Q: What surface of the target does the binder cover?

A: The target is a DUF3870 domain-containing protein from Eubacteriales, possibly just one domain of it. The binder, an antibody Fv, covers two helical stretches and nearby loops, where charged side chains surround a hydrophobic patch. All structures and binding effects here are predicted by computation rather than measured.

Q: Here is the target sequence: MGQWLPGKHICVVGTARPEQRNPIYLTHELIVLILVVERETGVIVGCDINMVCSLTREFIKSVFEGKNLIRDIEEIRESIQENYFGASAKTVVMAARSARMKLLDCLENRKNEHQ

And here is the starting antibody, numbered sequentially along each chain: VH: QVQLVQSGAEVKKPGSSVKVSCKASGGISDDDYIGWVRQAPGQGLEWVGSVLLFYDIANYARKFQGRVTITADKSSNIAYMELTSLRFEDTAVYYCAREEYLRSKRPGKSGRRSLAVWGQGTTVTVSS VL: QSALTQPPSASGSPGQSVTISCTGTYNDDGKLEGVSWYQQHAGKVPKLMIFEVDQRPSGVPDRFSGSKSGNTASLTVSGLQAEDEADYYCSSLTNNGIAYVFGGGTKLTVL

The two are predicted to dock like this:
Amino acid sequence: MGQWLPGKHICVVGTARPEQRNPIYLTHELIVLILVVERETGVIVGCDINMVCSLTREFIKSVFEGKNLIRDIEEIRESIQENYFGASAKTVVMAARSARMKLLDCLENRKNEHQ
Amino acid sequence: QVQLVQSGAEVKKPGSSVKVSCKASGGISDDDYIGWVRQAPGQGLEWVGSVLLFYDIANYARKFQGRVTITADKSSNIAYMELTSLRFEDTAVYYCAREEYLRSKRPGKSGRRSLAVWGQGTTVTVSS
Amino acid sequence: QSALTQPPSASGSPGQSVTISCTGTYNDDGKLEGVSWYQQHAGKVPKLMIFEVDQRPSGVPDRFSGSKSGNTASLTVSGLQAEDEADYYCSSLTNNGIAYVFGGGTKLTVL
């Protein structure tokens, strides 16, 4: 927690909605996946998600932490698909890809600034 | 399905630079890396670096940092490896390879990203 | 030097089994992570034979198998055939999964 340093770590936030929404049943919230990554490598050092139950959050955290958000996205997808049988599994994967896109955009913008 | 076609052989003088290209065709996705591996005559394989094709983001072996630049042009699906300050010991065949996530056939086992598809190689000869 | 040590040569007669070892050094972060094996015939490009220690890609015969015990990975070629004569390289992931390292290679001769 206190080991996160400005310039070494960044926070990327991925969001996604379940595709099978019923307008009458709009209590399903946007999935918000919060990842802290090492800027130089893309390694995930912190993970949180806006799920109600702490057991579910801890399981999702264990899937993401230690993995590389850029290089390991397919391993993350596979781990969720094979081991997490919740209704929001596909949505968590979409949120992960959303977070990854924000990291990649950040890295691409830094490259353009050094032209 | 996926094919990698590399540019032709190069003969270079010491101290100069070489830029090898690798064109990827077939089912290329935004998760695909192109890796570069070299092999000196009579020697083994040595990883040089890899690039995430669609985002042009590269990682390099520590041995080559400062001398190698690996880039990608997603509009053409071409990756490039440029090696500068060439030495005689840089004489080698330079391969590109697609790094693919290969799924495990065993339940509960994770797959792994591996150098699954290889280009034909580009011979670079450093000679005075 | 390479972080992965392989014997420079191995040999066997047709029909026999040959095992090639790949031993990691204890001085890198990712000891034998994601071990893969590559076959390279003379003048040809490398071909992936085994990934993730013991998994075979589609099209690789089941007489090729992999294993790992401690800091040593092994490739076993059973029912040895003439076309198995090639150089074999192990590889591992290092630097928190970002980088590859290769062993020095083993020349397999079919007698």

Does it bind better with heavy-chain D to Y at position 31 and R to Y at position 113? D31 forms salt bridges with the target's R97 and R100, and R113 hydrogen-bonds to the backbone of the target's R71.

A: No, predicted binding is far worse, and the mutant has no reliable placement. Tyrosine may be too bulky at either site, but the two effects can't be separated.

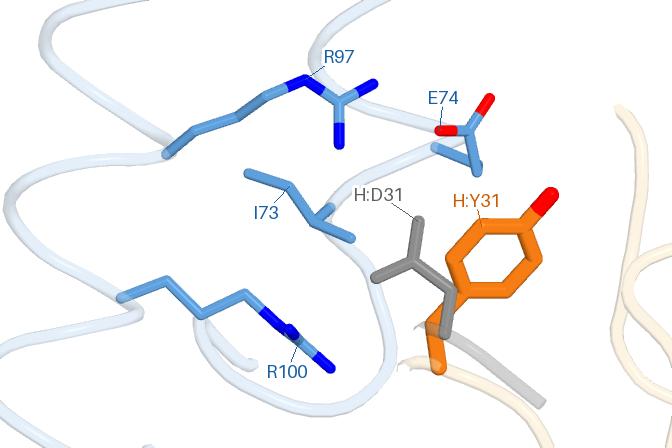
Heavy-chain D to Y at position 31, with the old side chain gray, the new one orange, and target E74, R97 and R100 blue. Each close-up shows one of several predicted models, with close polar atoms joined by dashes; the description keeps to bonds found in a majority of the models.

Q: Do heavy-chain Y to L at position 55 and R to G at position 113 weaken or strengthen binding? Y55 lies against target M101 and L104, and R113 bonds to the R71 backbone.

A: They greatly weaken predicted binding, leaving the arrangement uncertain. Leucine probably covers the hydrophobic patch less well than a broad ring, and glycine has no side chain to reach R71.

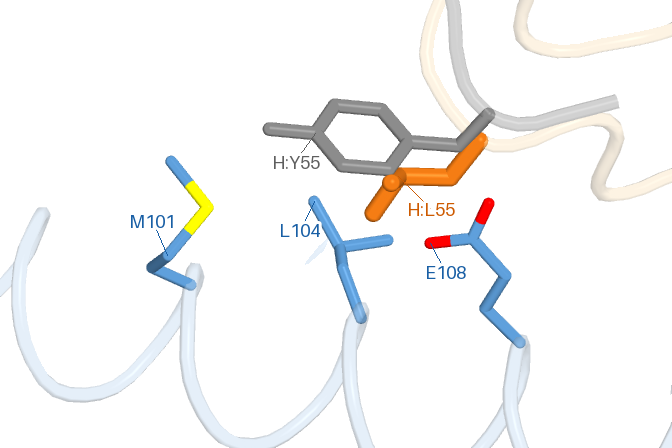
Heavy-chain Y to L at position 55, overlaid on the parent's pose, near target M101 and L104.

Q: Is binding left intact by heavy-chain D to N at positions 31 and 56, plus light-chain D to S at position 29? D31 pairs with target R97 and R100 but sits near the like-charged E74. D56 pairs with target K111, while D29 makes no lasting contact.

A: Yes, it is essentially untouched in the prediction, and the parent sequence stays. N31 hydrogen-bonds to E74 and R100, while N56 and S29 hold no stable contact. The new bonds and relief of repulsion may offset the lost salt bridges.

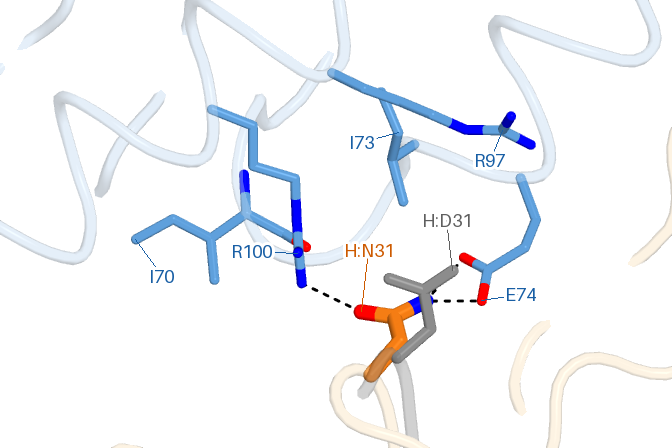
Heavy-chain D to N at position 31, near target E74, R97 and R100.

Q: Do heavy-chain I to V at position 57 and Y to W at position 101 make the association less stable? I57 rests on target L107. Y101 lies across target E74, E75 and E78, hydrogen-bonding to E78.

A: Yes, it is predicted to be less stable, with no dependable pose. Valine's shorter reach or the loss of tyrosine's hydroxyl could be responsible.

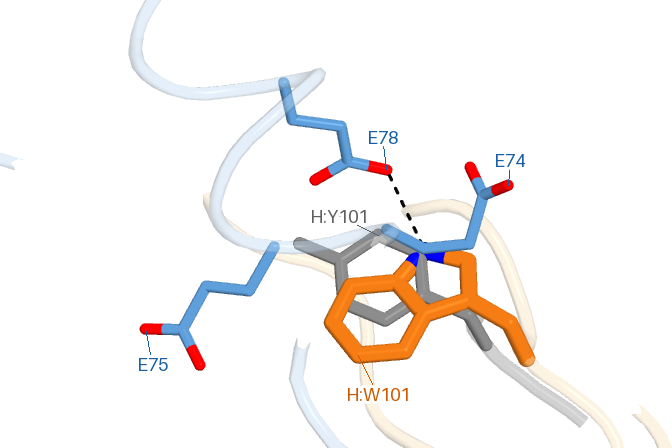
Heavy-chain Y to W at position 101, near target E74, E75 and E78.

Q: How does a mutant with heavy-chain L to Y at position 52 and Y to L at position 55 fare against the parent sequence? Both original residues touch target L104, and Y55 also touches M101.

A: It fares far worse in the model and finds no convincing fit. The swap preserves composition, so the patch apparently cares where the ring sits.

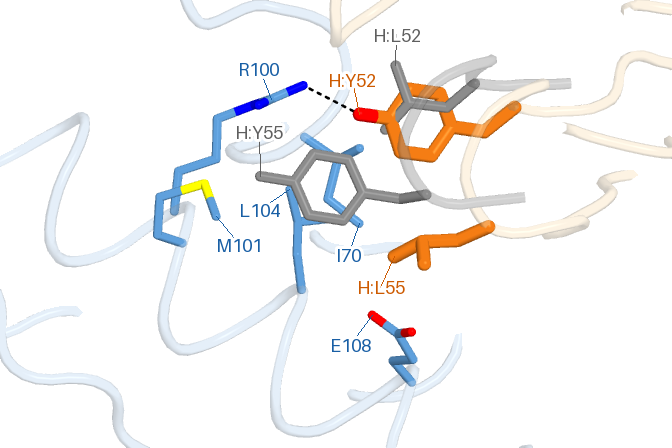
Heavy-chain L to Y at position 52 and Y to L at position 55, near target M101 and L104.

Q: Are heavy-chain Y to D at position 33, L to V at position 52 and R to D at position 113 harmful or helpful? Y33 and R113 contact target R71, and L52 contacts L104.

A: Very harmful, the predictions suggest, and the new contacts can't be trusted. Aspartates near an arginine sound attractive, but these mutations probably sacrifice packing and a backbone hydrogen bond.

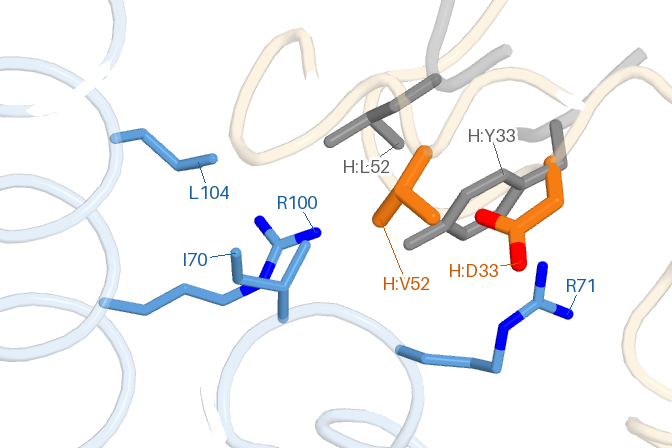
Heavy-chain Y to D at position 33 and L to V at position 52, overlaid on the parent's pose, near target R71 and L104.

Q: Is binding better with heavy-chain S to K at position 50, Y to L at position 55 and S to T at position 104? The serines graze target R71 and E78, respectively, and Y55 covers M101 and L104.

A: No, computed binding is far worse, with no clear docking position. The ring is gone again, and lysine may repel R71.

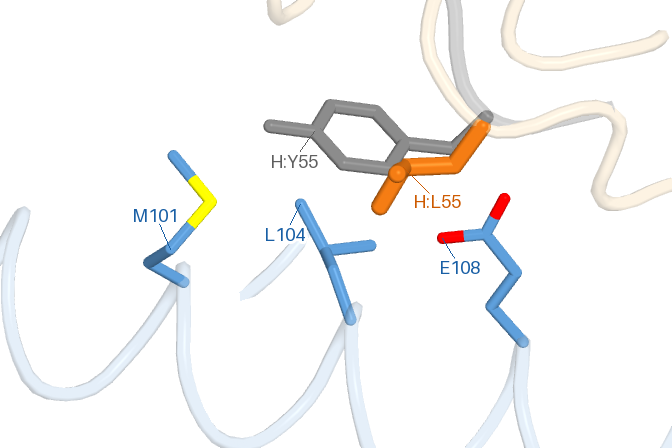
Heavy-chain Y to L at position 55, overlaid on the parent's pose, near target M101, L104 and E108.

Q: Do heavy-chain Y to F at position 33, Y to V at position 55 and R to E at position 113 weaken or strengthen binding? Y33 and R113 meet target R71, while Y55 meets the hydrophobic patch.

A: They sharply weaken predicted binding, and the pose is unresolved. Every replacement of Y55 or R113 so far accompanies a large loss, suggesting both matter, though neither changes alone.

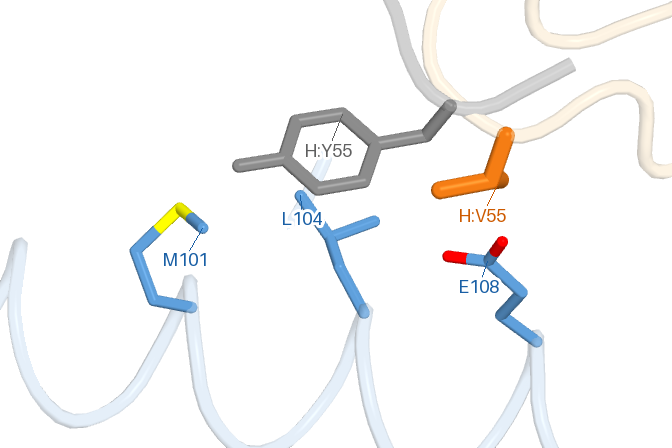
Heavy-chain Y to V at position 55, near target M101 and L104.

Q: Do heavy-chain D to G at position 31 and light-chain I to F at position 98 leave binding intact? D31 pairs with target R97 and R100, and I98 leans on target T41.

A: No, they severely impair modelled binding, leaving no trustworthy placement. Glycine lacks the polar side chain that aspartate and asparagine offer, and phenylalanine may crowd the target's loop.

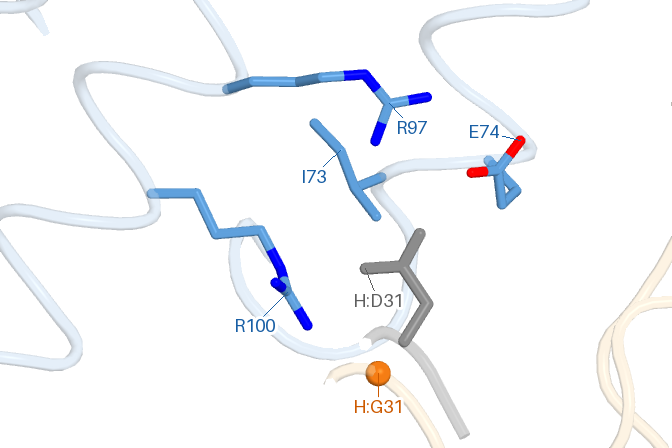
Heavy-chain D to G at position 31, near target E74, R97 and R100.

Q: Do heavy-chain I to L at position 57 and S to I at position 110 make the association less stable? I57 rests on target L107, and S110 brushes target E75 and E78.

A: No, the predicted association becomes more stable, and this mutant becomes the parent sequence. I110 packs against E75, E78 and S79, while L57 only skims L104 and L107. The backbones of heavy-chain S104 and G108 gain hydrogen bonds to target E78 and E82, although heavy-chain R103 loses its salt bridge to E78. Isoleucine may settle the loop against the glutamates' nonpolar stems, but its share isn't isolated.

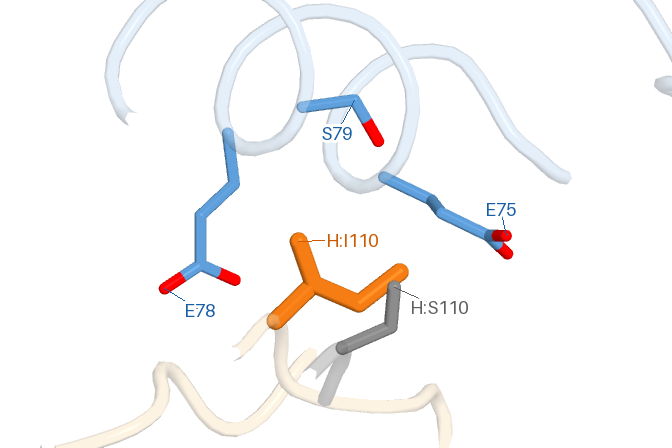
Heavy-chain S to I at position 110, near target E75, E78 and S79.

Q: How does a mutant with light-chain G to S at position 97, I to V at position 98 and Y to W at position 100 fare? In the parent sequence, G97's backbone and Y100 hydrogen-bond to target R71, and I98 lightly touches T41, N68 and R71.

A: It is predicted to fare better and becomes the parent sequence. S97 packs against target N68 and R71 and hydrogen-bonds to D72. V98 rests on T41 and bonds to R71 through its backbone, while W100 only grazes R71. Heavy-chain S50 and N59 gain hydrogen bonds to R71, and light-chain L93 packs against it. Together, the mutations seem to enclose that arginine more snugly.

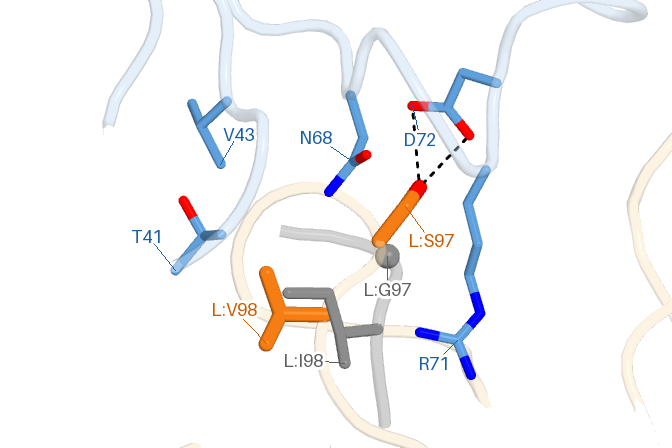
Light-chain G to S at position 97 and I to V at position 98, near target T41, N68, R71 and D72.

Q: Are heavy-chain Y to F at position 33 and R to K at position 103, with light-chain K to R at position 31, harmful or helpful? Y33 lies against target R71, R103 now pairs with target E74, and K31 has no persistent contact.

A: Harmful, according to the prediction. F33 still packs on R71 and R31 stays uninvolved, but K103 loses the salt bridge and merely brushes E78. Light-chain N96 loses its hydrogen bond to target G66, and light-chain S97 its packing on R71. Lysine may not reproduce arginine's reach, though the missing hydroxyl at position 33 could also matter.

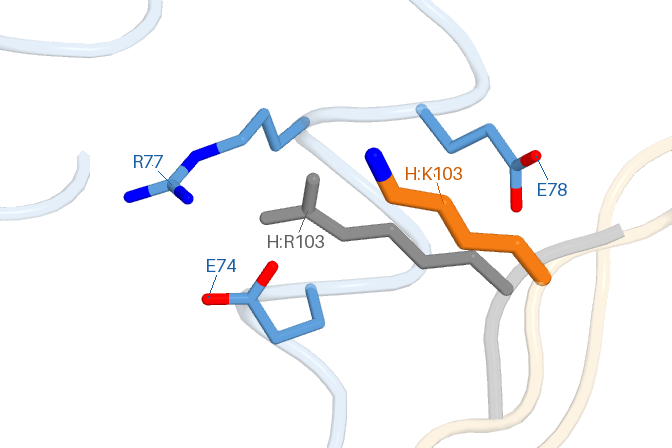
Heavy-chain R to K at position 103, near target E74, R77 and E78.

Q: Is binding better with heavy-chain D to G at position 56, plus light-chain S to G at position 97 and A to D at position 99? D56 pairs with target K111, S97 contacts N68, R71 and D72, and A99 has no regular partner.

A: No, it is expected to be far worse. G56 and G97 offer only backbone hydrogen bonds, to K111 and R71, and D99 finds no partner. Heavy-chain S50 and Y55 and light-chain N96 also lose hydrogen bonds. Since an earlier mutant tolerates losing D56's charge, loosening around R71 seems the likelier cause.

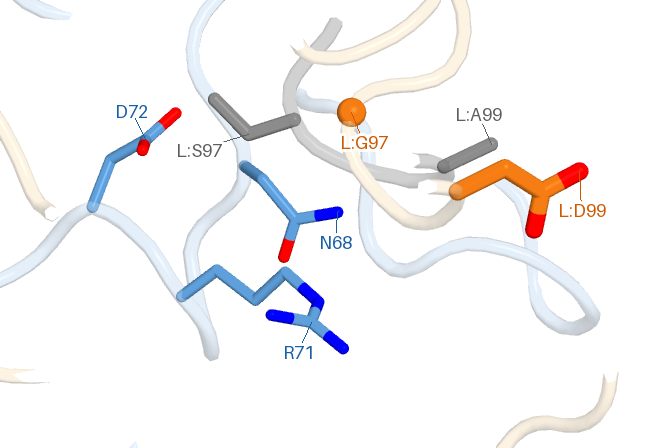
Light-chain S to G at position 97 and A to D at position 99, near target N68, R71 and D72.

Q: Do heavy-chain S to D at position 50, P to R at position 107 and K to H at position 109 weaken or strengthen binding? S50 hydrogen-bonds to target R71. P107 skims target E82, and K109 skims E78 and E82.

A: They greatly weaken predicted binding, so the parent sequence stays. D50 forms a salt bridge with R71, while R107 and H109 make only glancing contacts. Heavy-chain N59 loses its bond to R71, and heavy-chain Y101 loses its hold on E78. The new charge may disturb the network around R71, or removing proline may loosen the loop.

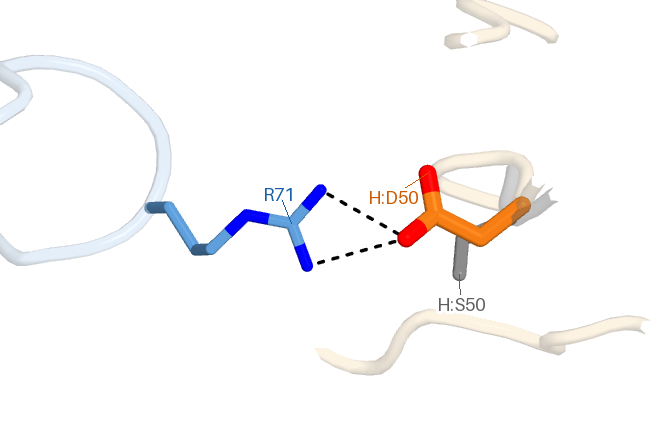
Heavy-chain S to D at position 50, near target R71.

Q: Which design is best overall?

A: The one carrying heavy-chain L57 and I110 with light-chain S97, V98 and W100. Its predicted binding is far better than the starting antibody's, with moderate confidence in the interface.

Its sequence is: VH: QVQLVQSGAEVKKPGSSVKVSCKASGGISDDDYIGWVRQAPGQGLEWVGSVLLFYDLANYARKFQGRVTITADKSSNIAYMELTSLRFEDTAVYYCAREEYLRSKRPGKIGRRSLAVWGQGTTVTVSS VL: QSALTQPPSASGSPGQSVTISCTGTYNDDGKLEGVSWYQQHAGKVPKLMIFEVDQRPSGVPDRFSGSKSGNTASLTVSGLQAEDEADYYCSSLTNNSVAWVFGGGTKLTVL

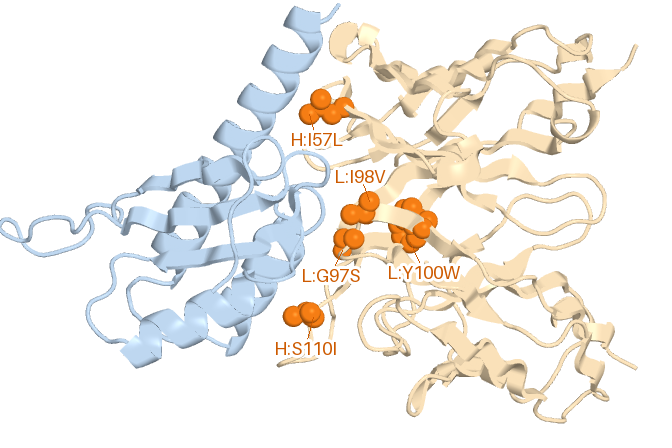
The whole final complex, with the target pale blue, the binder pale orange, and side chains that differ from the start as orange spheres.

Q: What does this target want from a binder?

A: The predictions favor enclosing target R71 from both chains. Heavy-chain Y33 supplies a ring, E99 a counter-charge, S50 and N59 neutral hydrogen bonds, and R113 a bond to its backbone. Small light-chain residues, S97 and V98, fit the surrounding loops.

The target's M101, L104 and L107 suit an aromatic at heavy-chain position 55 and aliphatic side chains at 52 and 57. Its acidic helix, from E74 to E82, suits heavy-chain Y101, R103 and a hydrophobic residue at 110. Heavy-chain position 31 appears to accept aspartate or asparagine.

The predictions argue against shrinking heavy-chain Y55, replacing R113, or adding charge beside target R71, even when a salt bridge results. Because every mutant combines mutations, these preferences for individual positions remain inferences.